A minibinder against a DUF3168 domain-containing protein from Paraclostridium

The site on this Paraclostridium DUF3168 domain-containing protein posed a problem of mixed chemistry. Its strands and loops placed isoleucines and a tyrosine among aspartates, glutamates and lysines, so a binder had to cover greasy side chains without stranding the charges beside them.

Target sequence: MVKINKVQALIFLKCKELGYTVYDEVPVEGPSFPCVVIGDIKVEELDIKDEGHSYNFQINVFSNYNGKFEANEMIEKIESNIHSCNGKELEDNHYVDKVSVSNCEVFKTEQCYQGLANILIDVINI

Starting binder, 66 residues: NPAANPGSPEGKEYTQRILRIIFRALEIIKRDGSEKALRKMVKWIRELPPEALPELVAIIVDVLSQ

The structures and outcomes described here were all computed, and none was measured at the bench. At the start, the binder's first helix ran from target Asp47 and Ile48 past Asp97 to Tyr95 and Ile126, while its second helix met target Glu51. Each variant was built on the best design so far and compared with it. All replacements were in the binder, and residues belong to the binder unless marked as the target's.

Variant 1. Replacing glutamate 13 with lysine and arginine 17 with leucine reduced predicted binding. Arg17 had formed salt bridges with target Asp47, Asp97 and Asp122, which leucine could not do, and Lys13 put a positive charge near target Lys98. Either could have hurt, but the variant had no reliable pose to inspect.

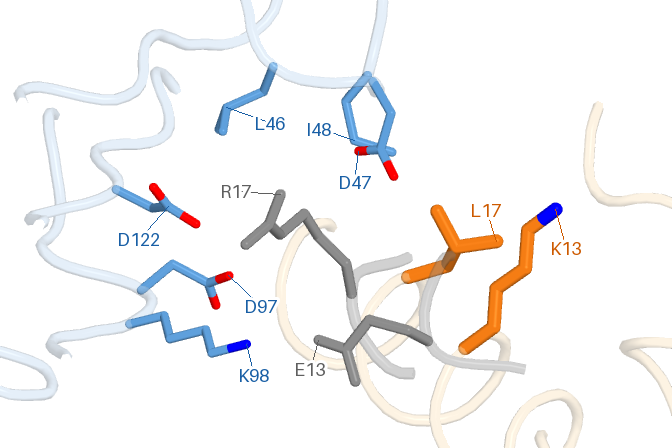
Arginine 17 to leucine and glutamate 13 to lysine, overlaid on the earlier pose near target Asp47, Asp97 and Lys98, with old side chains gray, new ones orange and target residues blue. In every panel, a dashed line is a polar contact in that particular model; some don't hold up in repeat predictions, and the text doesn't count them.

Variant 2. Glutamate 13 to arginine, together with lysine 40 to phenylalanine, ranked worse. Lys40 had paired with target Glu51 and hydrogen-bonded to the backbone of target Asn125, both impossible for a phenyl ring. Position 13 had again turned positive, and the binder's placement was too uncertain to separate the effects.

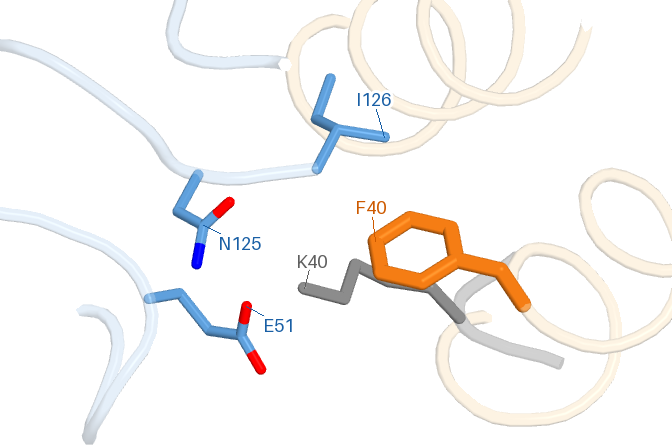
Lysine 40 to phenylalanine, overlaid on the earlier pose beside target Glu51, Asn125 and Ile126.

Variant 3. Isoleucine 18 to glutamate, arginine 24 to glutamine and lysine 43 to arginine came out far behind in the prediction. No dependable pose emerged. Arg24 had lain against target Tyr95 and Ile126, and the shorter glutamine may have covered them poorly. Glu18 also brought charge close to the nonpolar target Ile48, while Arg43 kept the charge that had paired with target Glu51.

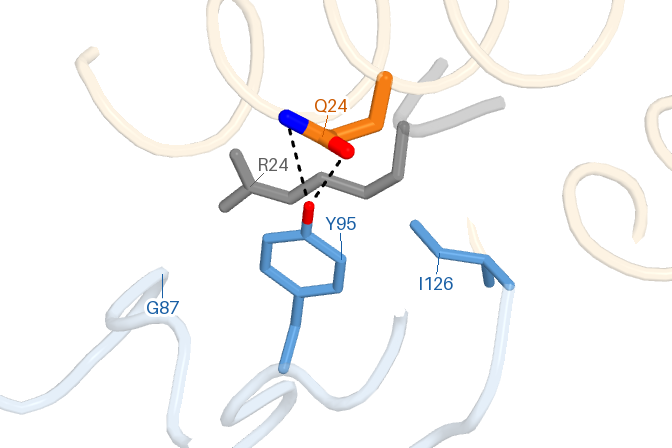
Arginine 24 to glutamine, with target Gly87, Tyr95 and Ile126.

Variant 4. Phenylalanine 23 to arginine, isoleucine 28 to valine and valine 57 to arginine improved predicted binding, and all were carried forward. The smaller Val28 still rested on target Tyr95 and Ile126, and neither new arginine held a steady contact. Hydrogen bonds appeared from Arg24 to the backbone of target Gly87, from Arg31 to target Asn93 and from Trp44 to target Glu51. The binder may have seated more closely, though no single replacement could be credited.

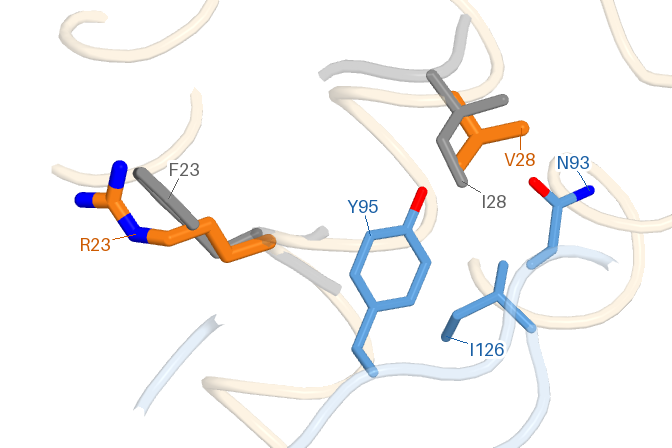
Isoleucine 28 to valine and phenylalanine 23 to arginine, with target Asn93, Tyr95 and Ile126.

Variant 5. Arginine 17 to isoleucine, alanine 37 to leucine, lysine 40 to arginine and lysine 43 to phenylalanine were expected to reduce affinity sharply. Nonpolar side chains displaced Arg17, partner to the target's aspartates, and Lys43, partner to target Glu51. Leucine also added bulk where alanine had just brushed target Ile126. Without a credible pose, the lost charge pairs were only a likely cause.

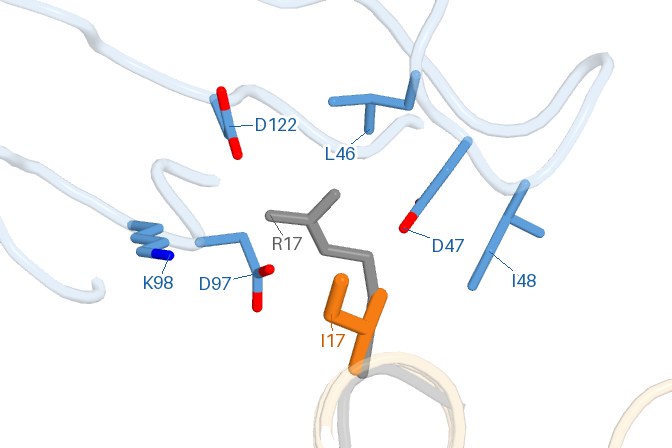
Arginine 17 to isoleucine, overlaid on the earlier pose among target Asp47, Ile48, Asp97 and Asp122.

Variant 6. With isoleucine 18 changed to serine and arginine 24 to methionine, the design ranked worse. Methionine still covered target Tyr95 and Ile126 but gave up the hydrogen bond to target Gly87, and Arg17 lost its salt bridge to target Asp47. Ile18 had hardly contacted the target, so the result hinted that position 24 needed a polar group as well as a greasy surface.

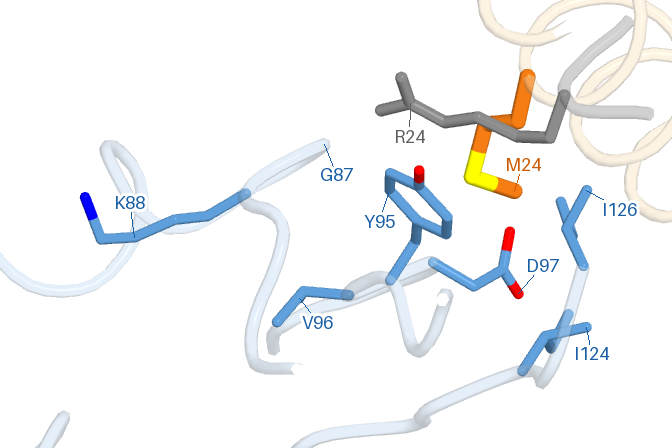
Arginine 24 to methionine, with target Gly87, Tyr95, Asp97 and Ile126.

Variant 7. Predicted binding fell when arginine 31 went to serine and lysine 43 to alanine. The short side chains no longer reached the target, removing the links from Arg31 to target Glu89 and Asn93 and from Lys43 to target Glu51. Val28 also left target Tyr95 and Ile126, suggesting that this end of the helix had loosened.

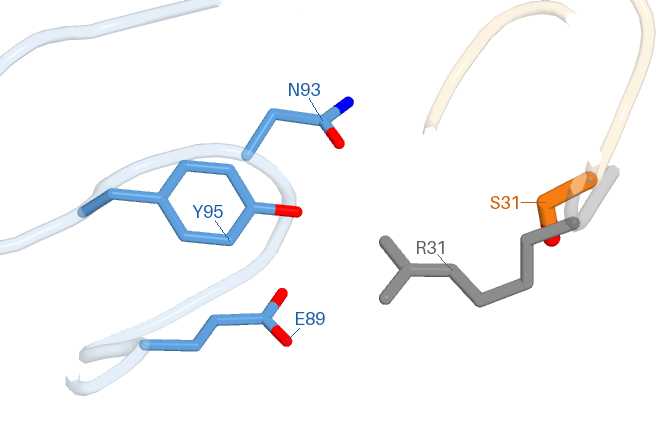
Arginine 31 to serine, with target Glu89, Asn93 and Tyr95.

Variant 8. Arginine 24 to tyrosine and glutamate 47 to arginine came out far ahead in the prediction, and both were kept. Tyr24 lay against target Tyr95, Ile124 and Ile126 and traded the hydrogen bond to target Gly87 for one to target Asp97. Ala25 also settled onto target Ile126. A broad ring with a hydroxyl plausibly suited this greasy patch with its acidic edge. Arg47 made no lasting contact, although its charge may have helped near an acidic surface.

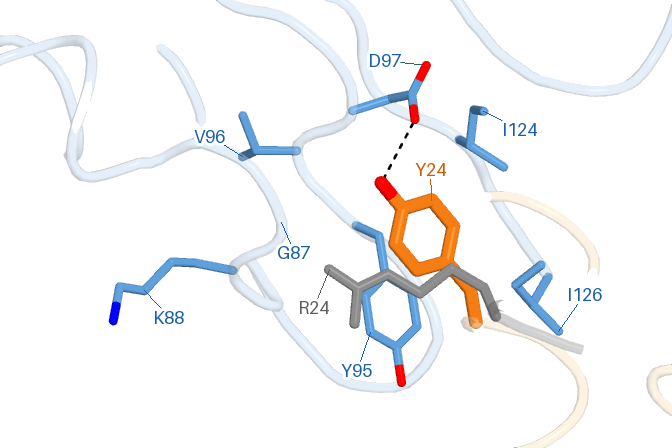
Arginine 24 to tyrosine, with target Tyr95, Asp97, Ile124 and Ile126.

Variant 9. Glutamate 10 to alanine, isoleucine 18 to alanine, tyrosine 24 to arginine and glutamate 27 to isoleucine were expected to hurt. Arg24 returned to target Gly87 but lacked the tyrosine's contacts with target Asp97 and Ile124. The other replaced residues had made little or no contact, so losing the ring was the likeliest explanation.

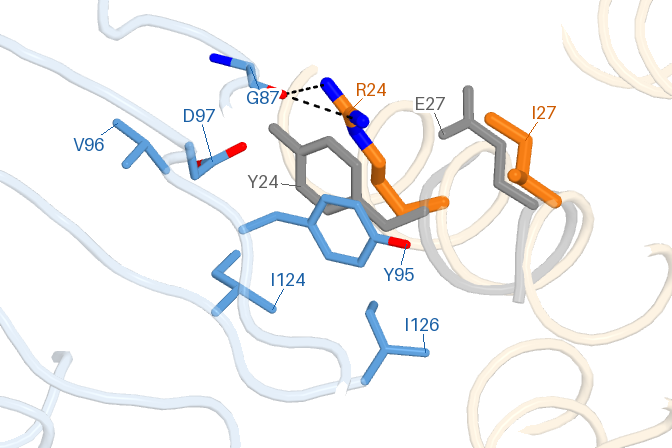
Tyrosine 24 to arginine and glutamate 27 to isoleucine, with target Gly87, Tyr95, Asp97 and Ile124.

Variant 10. Isoleucine 21 to tyrosine and glutamate 27 to isoleucine left predicted binding essentially unchanged, and were not adopted at this point. Tyr21 retained the packing on target Ile48 and Ile124 and extended it to target Asp97, while Ile27 only grazed target Tyr95. Salt bridges from Glu13 to target Lys98 and from Arg17 to target Asp97 disappeared, perhaps cancelling the gain.

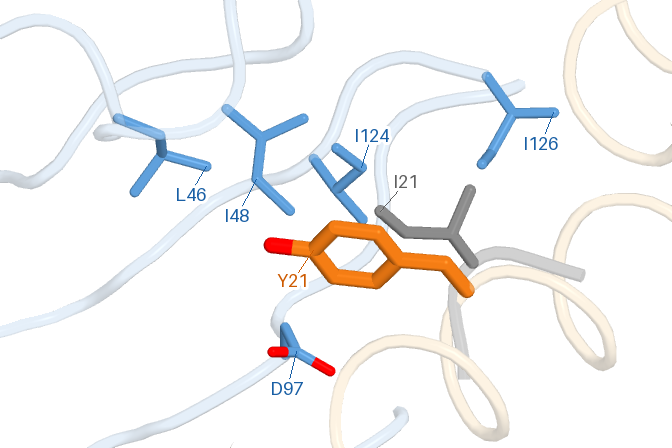
Isoleucine 21 to tyrosine, with target Ile48, Asp97 and Ile124.

Variant 11. Tyrosine 24 to alanine, valine 28 to isoleucine and alanine 37 to arginine ranked far worse. The model found no convincing placement. Alanine could supply neither the ring that had covered target Tyr95 and Ile126 nor the hydroxyl for target Asp97, and the other replacements may have crowded target Ile126.

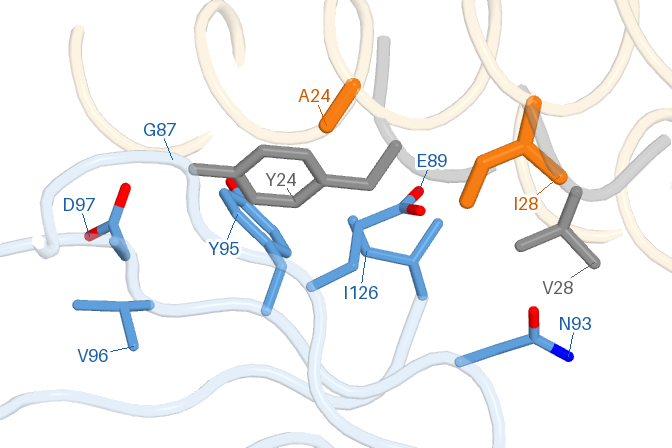
Tyrosine 24 to alanine and valine 28 to isoleucine, with target Tyr95, Asp97 and Ile126.

Variant 12. A large drop in predicted binding followed isoleucine 21 to threonine, tyrosine 24 to histidine and arginine 31 to alanine. Smaller, more polar residues stood where the binder had covered target Ile48, Ile124 and Ile126, and the partner for target Glu89 was gone. The pose was unresolved, and histidine could not be judged on its own.

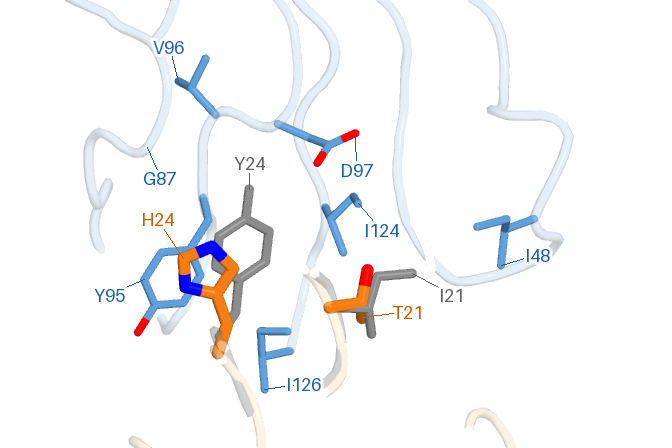
Tyrosine 24 to histidine and isoleucine 21 to threonine, with target Ile48, Tyr95, Asp97 and Ile124.

Variant 13. Asparagine 1 to serine, isoleucine 21 to tyrosine, glutamate 27 to isoleucine and tryptophan 44 to tyrosine were expected to enhance affinity, giving a new best design so far. Tyr44 stayed on target Ile48 but released target Glu51, which now took a hydrogen bond from Tyr21 and a salt bridge from Arg17. In turn, Arg17 left target Asp97 and Asp122. Only Ser1 and Tyr44 distinguished this design from variant 10, and Ser1 had no stable contact, so the smaller ring at 44 probably allowed the rearrangement.

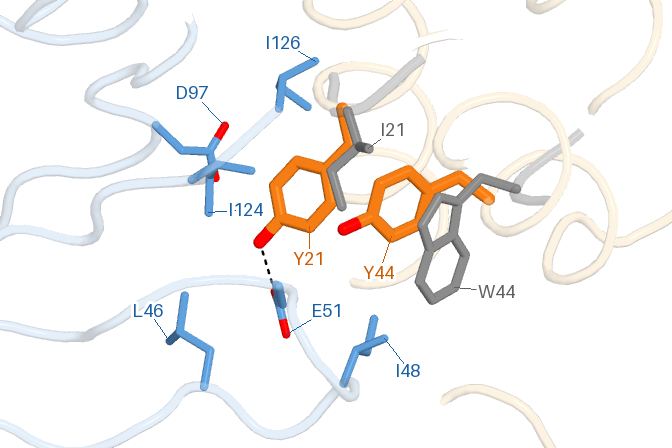
Isoleucine 21 to tyrosine and tryptophan 44 to tyrosine, with target Ile48, Glu51, Asp97 and Ile124.

Variant 14. Valine 28 to lysine and tyrosine 44 to arginine fell far behind in the prediction. Lys28 paired with target Asp92 but lost the packing on target Asn93 and Tyr95, and Asp32 came close to that same target aspartate. Arg44 abandoned target Ile48 for target Glu51, whose bonds to Arg17 and Tyr21 vanished. The new salt bridges apparently did not repay what they displaced.

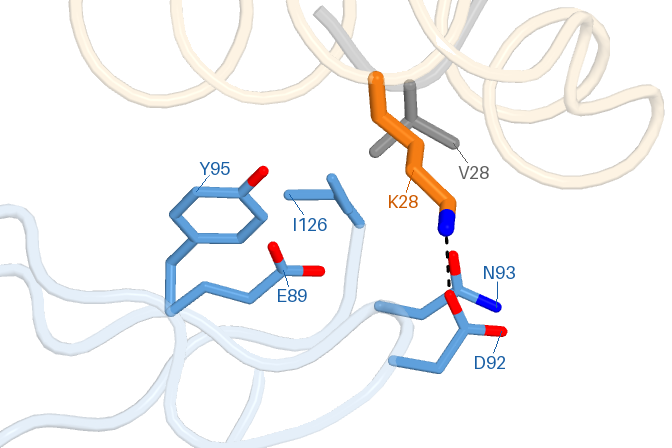
Valine 28 to lysine, with target Asp92, Asn93, Tyr95 and Ile126.

Variant 15. Arginine 17 to lysine, arginine 20 to lysine and lysine 43 to leucine greatly reduced predicted binding. Lys20 still paired with target Asp97, but Lys17 held only target Glu51, whereas arginine's broader head had also reached target Asp47. Leu43 lost the hydrogen bond to the backbone of target Lys49, and Tyr21 and Tyr24 lost their packing on target Asp97. Preserving charge at 17 and 20 was not enough in this combination.

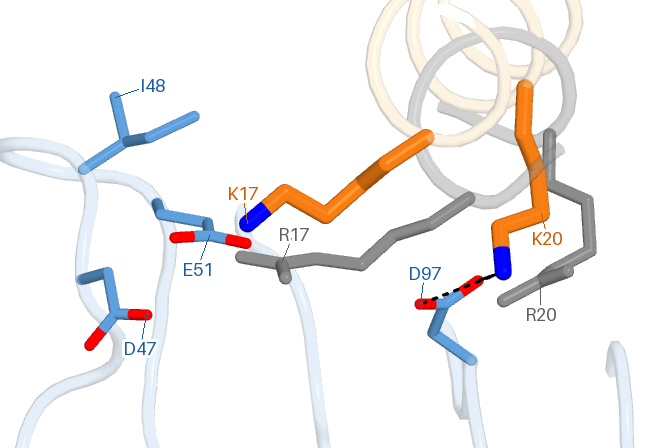
Arginines 17 and 20 to lysine, with target Asp47, Glu51 and Asp97.

Variant 16. Arginine 20 to glutamate, alanine 37 to isoleucine and arginine 47 to methionine ranked far worse. Glu20 set a negative charge where arginine had paired with target Asp97, which probably caused repulsion. Ile37 added bulk near target Ile126, and Met47 replaced an arginine that by then leaned on target Ile48. No trustworthy pose was available to tell these apart.

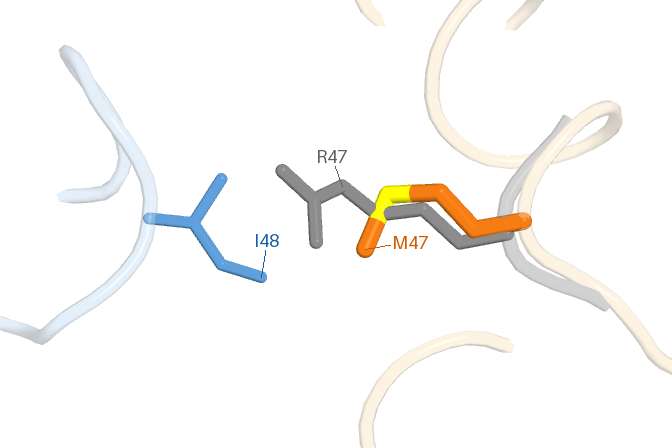
Arginine 47 to methionine, overlaid on the earlier pose beside target Ile48.

The best design overall was variant 13, which included the replacements from variants 4 and 8. It ranked far better than the start and had a confidently predicted interface.

Final binder: SPAANPGSPEGKEYTQRILRYIRYALIVIKRDGSEKALRKMVKYIRRLPPEALPELRAIIVDVLSQ

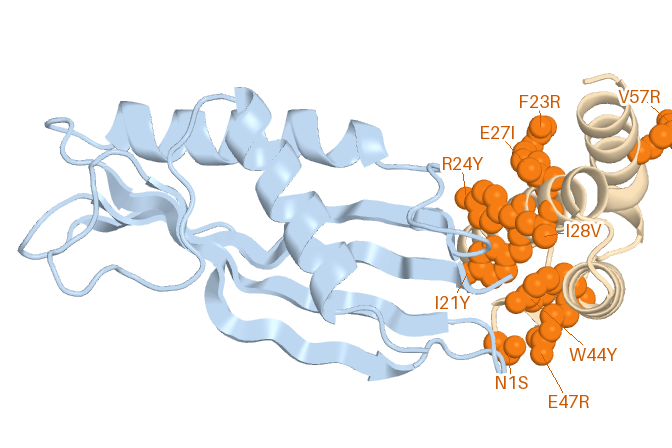
The final complex, with the target pale blue, the binder pale orange and side chains that differ from the start as orange spheres.

The predictions favored a first helix that covered target Tyr95, Ile124 and Ile126 while offering hydrogen bonds to the acids around them. Tyrosine at 24 had the strongest support, with compact Ala25 and Val28 beside it. Tyrosine at 21 was favored in company with Tyr44, which covered target Ile48 and left target Glu51 accessible. Around this core, the preferred design kept long charged side chains: Arg17 for target Asp47 and Glu51, Arg20 for target Asp97, Arg31 for target Glu89 and Glu13 for target Lys98. On the second helix, lysines 36, 40 and 43 bonded to the target's backbone, and Arg47 joined the packing on target Ile48.

The predictions disfavored nonpolar or short replacements for these basic residues, a positive charge at 13, an acid at 20, charged residues at 28 and 44, and anything larger than alanine at 37. Because every variant combined replacements, these preferences were inferences, firmest where several variants agreed.